Engineer: The target is a bacterial ABC transporter-like protein: MMLLRGEELSKSYVIGDQRIHAVHTVSVDIVPGEFVAVIGHSGSGKSTLLSMLGGLTRPTSGTVYFENESLWGQRDSRRSLMRNERIGFVFQFSSLIPTLTALDNVVLPRMFGRERVSADVYSQAEALLDTVGLTEKIHCYPSELSGGQQRRVAIARSLINRPKLLFADEPTGDLDEQTEAEVMDLLLQTLNQDGTALLMVTHNNALAERADRVLKMKDGRLL

The starting nanobody, numbered sequentially along its chain, is: QVQLVESGGGMVQPGGSLRLSCAASGFTISDNEMSWVRRAPGKGPEWVSTIYWDEGSPSYAESVEGRFTISRDNAKNTLYLQMNSLKPEDTALYYCAKLIEPSPDGLELYWGQGTQVTVSS

A model of the two together, with the target as the first chain:
Amino acid sequence: MMLLRGEELSKSYVIGDQRIHAVHTVSVDIVPGEFVAVIGHSGSGKSTLLSMLGGLTRPTSGTVYFENESLWGQRDSRRSLMRNERIGFVFQFSSLIPTLTALDNVVLPRMFGRERVSADVYSQAEALLDTVGLTEKIHCYPSELSGGQQRRVAIARSLINRPKLLFADEPTGDLDEQTEAEVMDLLLQTLNQDGTALLMVTHNNALAERADRVLKMKDGRLL
Amino acid sequence: QVQLVESGGGMVQPGGSLRLSCAASGFTISDNEMSWVRRAPGKGPEWVSTIYWDEGSPSYAESVEGRFTISRDNAKNTLYLQMNSLKPEDTALYYCAKLIEPSPDGLELYWGQGTQVTVSS
């Protein structure tokens, strides 16, 4: 039933001689196919929470289960494989690698899955780029793409491994309003077709209202 | 600022050896999953090896297993790739990669500029 469960997650950082408490005892559940939005101001702990849930940042305390398997109870190599195979990411500053084409950028996550990147994987990447409306841009470098087009490549990249859960941190934060709407519509449509769950971190209330649930975060706590 | 600077590439005959280095700054290499990736002429990127921060064994691509060894020196904050029994197909630009760095402002993927390895007779 439960796709992901974060239990009493806390995270502190040490910067110089100071301890910063980014997240204070937060619990969150996600069911398959669910769209959950986490809203709050910059510095509220949203991105830190997302990164702990996604297996990217080790919690100071608490735990995360993905399909009832502990992410943080695994050795690093097992967690890396689980993350790579089951979880996708779209980040606000998810820069494409500028020396790679759109097609090569989309293939990157499959490369880290310890599998040989075959012609079949390139065909899948082409299909994803077609899905996000970039059929004629697959050989373009990022400098030849608009901001919205670059974001569509990042979305395709996040889906190459057919994740069950996508994490998005401000996925349209640097786009104009019309382009934001188009990219968000495309993202949600694509995820719905595959039954992919989404956790989106944003301070855009209008985007958050499209979610099945909205969680509010302030000063490292869920309200 | 996160920076990754690769070095140690060069020309070598088949069967030879090279040791690549990747000097890291702006983060602690031992707290991170680190990888080597390569790109051969006319081909897309290919994963070579990954080292993890725990005591687990590193991972290698099938094409290099038994010939390449990834390691790190935490005191020098430097990642290494020892490449033995080199073949012409190992010719590539080799990149050190830091896949993901969590921060209060988000997550980023970093690559160095690469170091060229050429294996030819």

Analyst: All structures and outcomes here are computed predictions, and none is confirmed by experiment.

Engineer: The first variant makes E33H and G106D in the binder. E33, in CDR1, forms a salt bridge with target R83 and a hydrogen bond to S80, while G106, in CDR3, grazes target D169. What happens?

Analyst: It ranks far lower than the start and has no reliable pose. Losing the salt bridge or bringing an acid near target D169 could each be responsible.

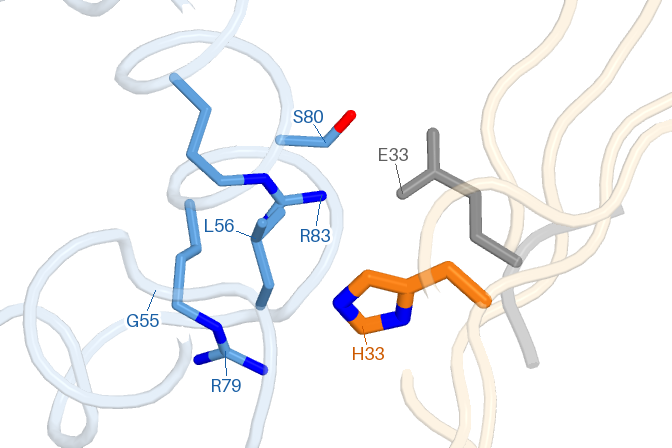
E33H near target S80 and R83, with the old side chain gray, the new one orange and target residues blue. These views use one predicted model apiece and draw its polar contacts as dashes; the discussion ignores those that don't recur across predictions.

Engineer: What about E33Y with P102L and L107E? In CDR3, P102 rests on target T57, and L107 on target L56 and F91.

Analyst: Predicted affinity is much lower, so the start remains the current lead. Again there is no trustworthy pose. The salt-bridging acid is gone and a charge replaces a leucine on a hydrophobic patch, both plausible costs.

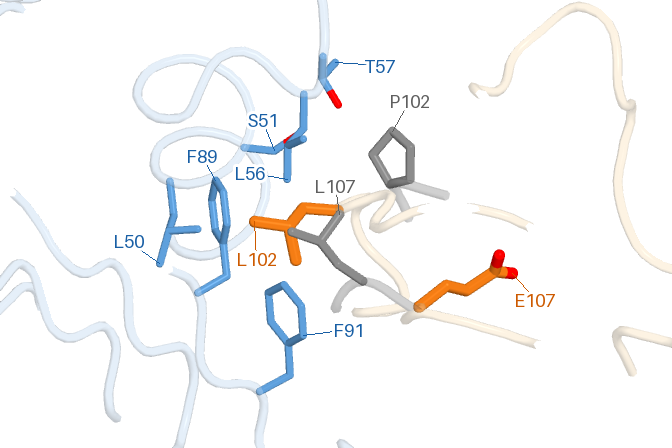
P102L and L107E near target L56, T57 and F91.

Engineer: Suppose P102L comes with I100G, removing a CDR3 side chain that lies against target L56.

Analyst: That ranks higher and becomes the current lead. Neither new residue holds a steady contact, the pose shifts, and binder W53 stops packing against target D76. The contacts don't explain the gain, though the loop may be freer to settle.

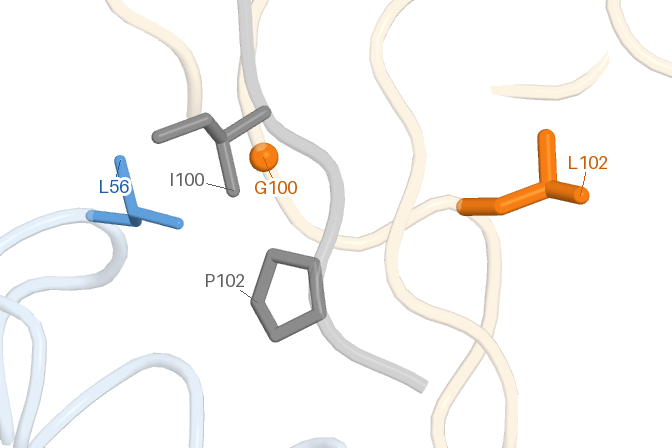
I100G and P102L near target L56, with the old binder laid onto the new pose.

Engineer: Further along CDR3 come L107I, E108Q and L109D. L107 now touches target L56, F91 and D169, its backbone hydrogen-bonding to D169. E108 lies on target F93, and L109 on target F91.

Analyst: Predicted affinity increases greatly, and all three are carried forward. In a shifted pose, I107 fits against target S47, L50, S51 and F91 and keeps the backbone bond. Q108 stays on target F93, while D109 meets target F91 and S95, bonding to S95 through its backbone. Binder L102 also reaches target S47 and T48. The loop seems better seated, but no single substitution can take the credit.

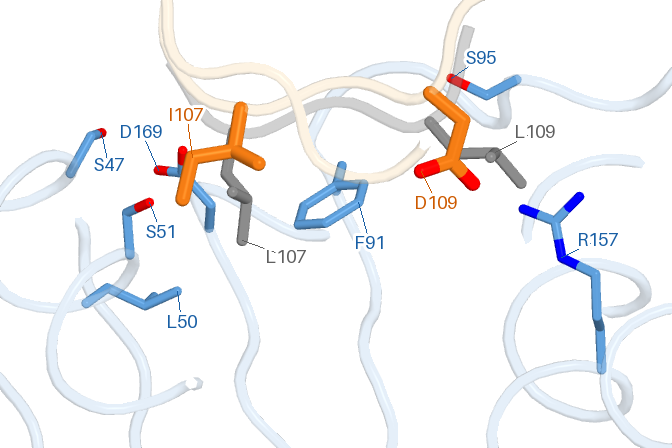
L107I and L109D among target S47, L50, S51, F91, S95 and D169.

Engineer: How do I107N and Q108Y fare, changing the residues on the target's L50 and F91 patch and on its F93?

Analyst: They are predicted to diminish binding sharply. The pose moves, N107 only brushes target S94, and Y108 finds no lasting partner. Asparagine is probably too polar for the isoleucine's site, though the tyrosine may contribute.

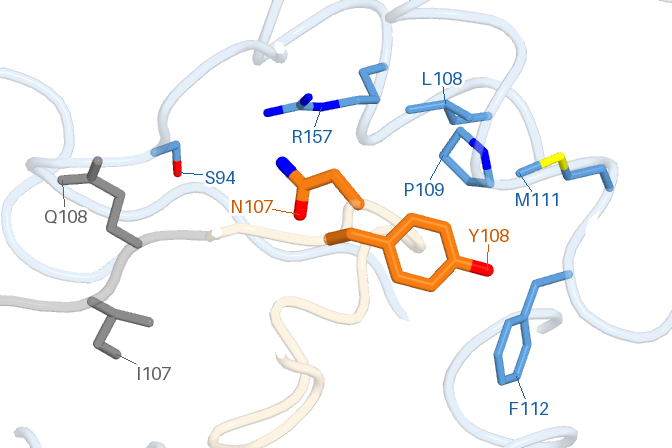
I107N and Q108Y with target S94, F112 and R157, the old binder laid onto the new pose.

Engineer: And D54S with S103T? In CDR2, D54 packs and hydrogen-bonds with target D76 despite their like charges. S103, in CDR3, has no stable contact.

Analyst: Predicted affinity is essentially unchanged, and the current lead stays. S54 bonds to target D76 through backbone and side chain, while T103 stays unengaged. Relief of repulsion may be offset by lost packing.

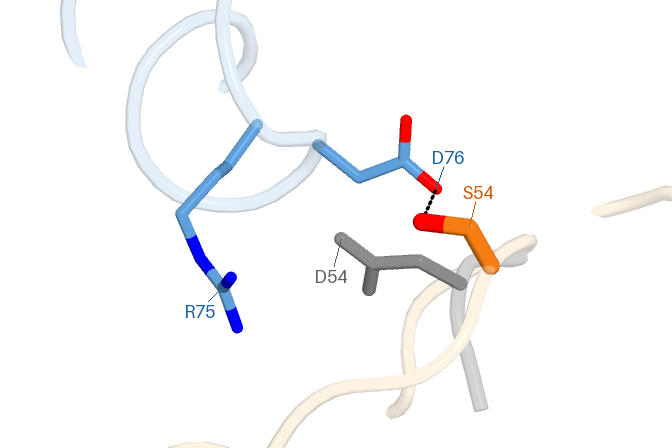
D54S beside target R75 and D76.

Engineer: Consider G100V and L102T. G100 skims target L56 and F91, and L102 sits against target S47, T48 and S51.

Analyst: The pair ranks far below the current lead. V100 packs against target L56 and F91, and T102 keeps target S51 and bonds to T57. However, binder I107 loses its bond to target D169, and binder D109 leaves target F91. The new contacts may come at the expense of the loop's seating.

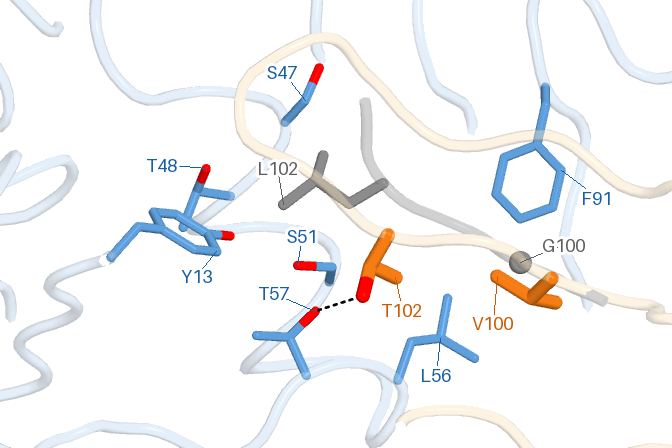
G100V and L102T near target S51, L56, T57 and F91.

Engineer: What if I107K and Q108A replace the side chains resting on target L50, F91 and F93?

Analyst: Predicted affinity decreases steeply. K107 merely grazes target F93, and A108 target F91, while binder S35 and L99 come off target F112. A charged lysine likely suits the isoleucine's patch poorly, and alanine offers little surface for packing.

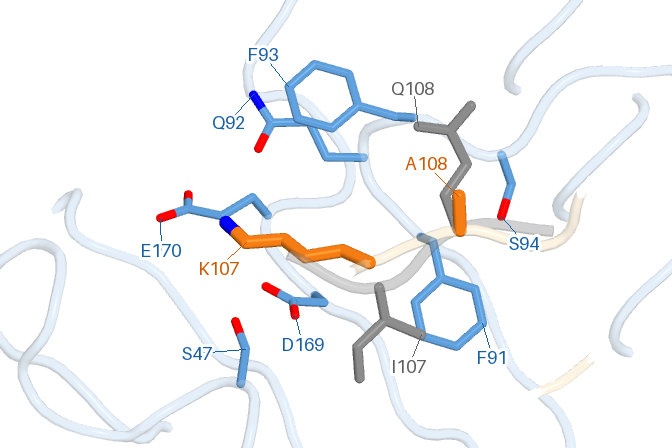
I107K and Q108A near target S47, F91, F93 and D169.

Engineer: Next are E33M, S35K and D109E. E33 pairs with target R83 and S80, S35 in CDR1 touches target F112, and D109 lies on target F91 and S95.

Analyst: This variant ranks much lower, with no dependable pose. Every variant replacing E33 shares that result, which suggests the salt bridge matters, although none changes it alone. Lysine could also crowd target F112.

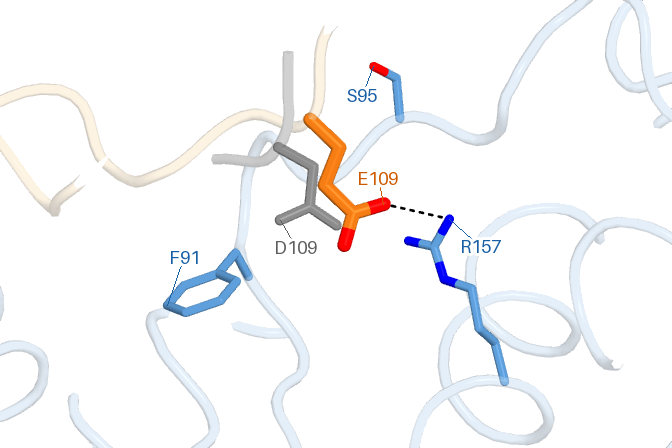
D109E near target F91, S95 and R157.

Engineer: How about Y52F, G106Y and I107T? Y52, in CDR2, lies on target D76 and S77. G106 brushes target S47 and D169, and I107 covers target S47, L50, S51 and F91.

Analyst: Together they are expected to reduce affinity greatly. F52 adds target S80, and Y106 reaches target Q92 and F93 and makes a backbone bond to S47. T107 gains a side-chain bond to target D169 but packs only against F91, and binder L102 leaves target S47. The added hydrogen bonds apparently cannot replace the lost packing.

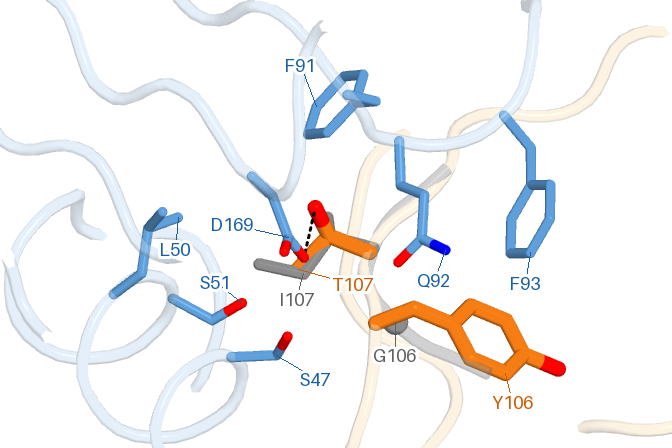
G106Y and I107T among target S47, F91, Q92, F93 and D169.

Engineer: And Y52L with Q108P? The tyrosine contacts target D76 and S77, and the glutamine target F93.

Analyst: Predicted affinity is far lower, and the pose is too uncertain to read. Proline may distort CDR3, or leucine may be a poor substitute for the flat ring.

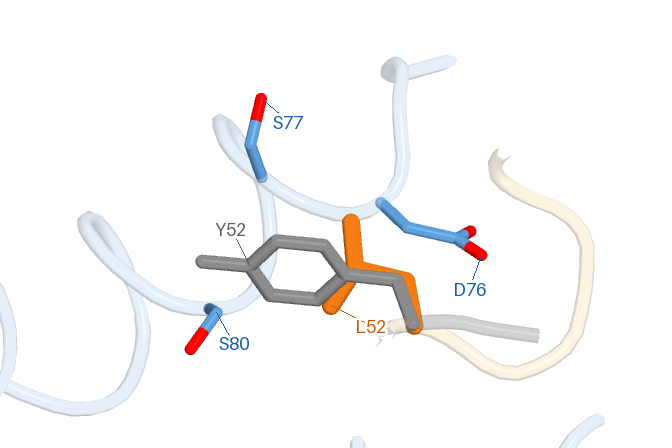
Y52L near target D76, S77 and S80, with the variant laid onto the earlier design's pose.

Engineer: Take W53R and L99K. W53, in CDR2, rests on target R58 and D76, with a backbone bond to D76. L99, in CDR3, meets target F112.

Analyst: These rank far lower. R53 gains a salt bridge to target D76 and a bond to the L56 backbone, but sits near the target's positive R79 and R83. K99 only skims target N84, and binder S35 also loses target F112. Repulsion and lost hydrophobic contact are both likely costs.

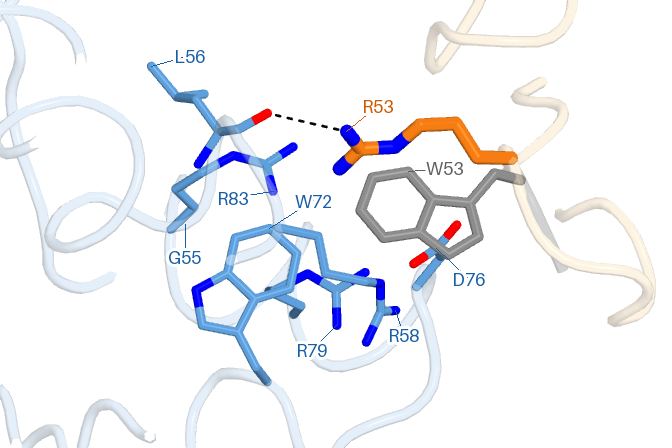
W53R among target L56, R58, D76, R79 and R83.

Engineer: What does L99Y do at that contact with target F112, alongside D105T, where the CDR3 aspartate lightly touches target Q92?

Analyst: The combination is predicted to diminish binding strongly. Y99 leaves target F112 and grazes L56, while T105 brushes target Q92 and F93. Both lysine and tyrosine at 99 lose target F112, so leucine's shape may matter.

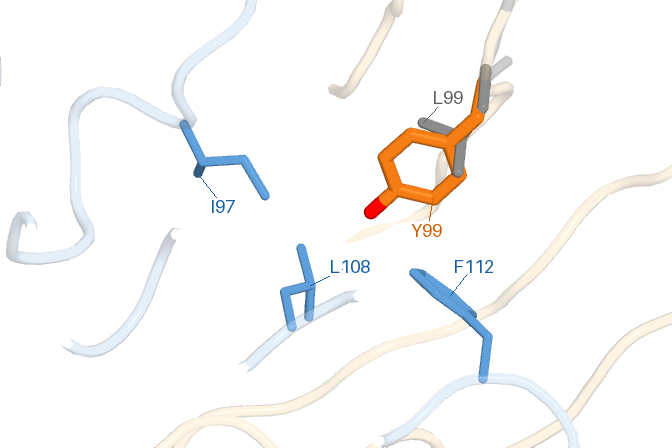
L99Y near target I97, L108 and F112.

Engineer: D54S appears again, now with E101L. D54 still sits against target D76, and E101, in CDR3, has no consistent contact.

Analyst: Predicted affinity is higher, making this the current lead. S54 again hydrogen-bonds to target D76 without the charge clash, and L101 has no steady partner. Since D54S with S103T is neutral, E101L may be what helps, but it is never isolated and the contacts don't show why.

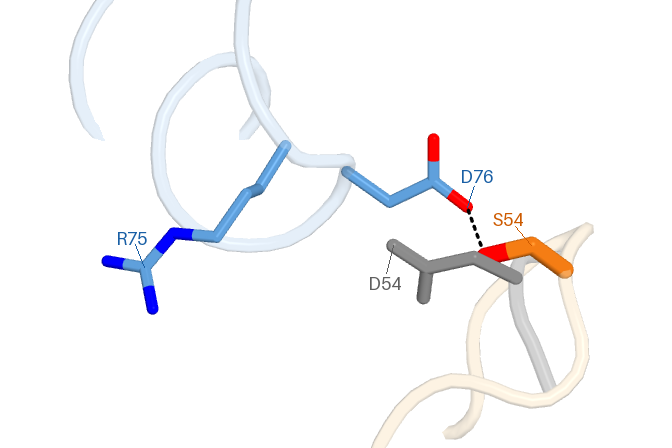
D54S next to target R75 and D76.

Engineer: What about G100F and P104D? G100 just reaches target L56 and F91, while P104, also in CDR3, holds no stable contact.

Analyst: Predicted affinity decreases greatly. F100 presses on target L56, F89 and F91, and D104 stays unengaged. Binder Y95, I107 and D109 lose packing on target I97, S47 and F91, respectively. As with valine, bulk at 100 may dislodge other contacts, though losing the proline could matter too.

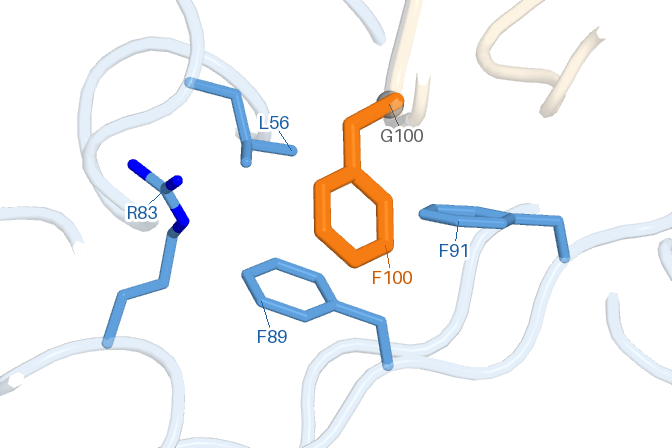
G100F near target L56, F89 and F91.

Engineer: Which design is best overall?

Analyst: The one carrying D54S, I100G, E101L, P102L, L107I, E108Q and L109D. It ranks far higher than the start, with a confidently predicted interface: QVQLVESGGGMVQPGGSLRLSCAASGFTISDNEMSWVRRAPGKGPEWVSTIYWSEGSPSYAESVEGRFTISRDNAKNTLYLQMNSLKPEDTALYYCAKLGLLSPDGIQDYWGQGTQVTVSS

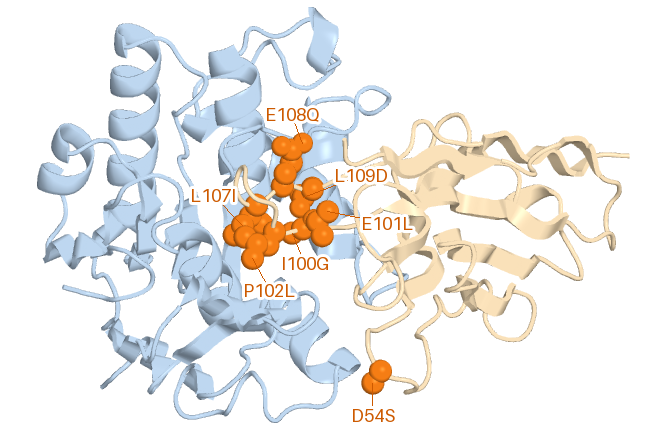
The final complex, with the target pale blue, the binder pale orange and side chains that differ from the start as orange spheres.

Engineer: So what does this target want from a binder?

Analyst: The predictions favor hydrophobic cover around target L108 and F112, supplied by framework V37, P45, W47 and W111 together with CDR3 L99. They also favor a closely seated CDR3: glycine at 100, leucine at 102 on target S47 and T48, isoleucine at 107 on target L50 and F91, and polar Q108 and D109 beside target F93 and S95. Elsewhere they prefer an acid at 33 facing target R83, aromatics at 52 and 53, and a small hydrogen-bonding residue at 54 beside target D76.

They disfavor variants that replace binder E33 or L99, put polar or charged side chains at 107, or restore bulk at 100, even when new contacts appear. Because the substitutions come in groups, each preference remains an inference.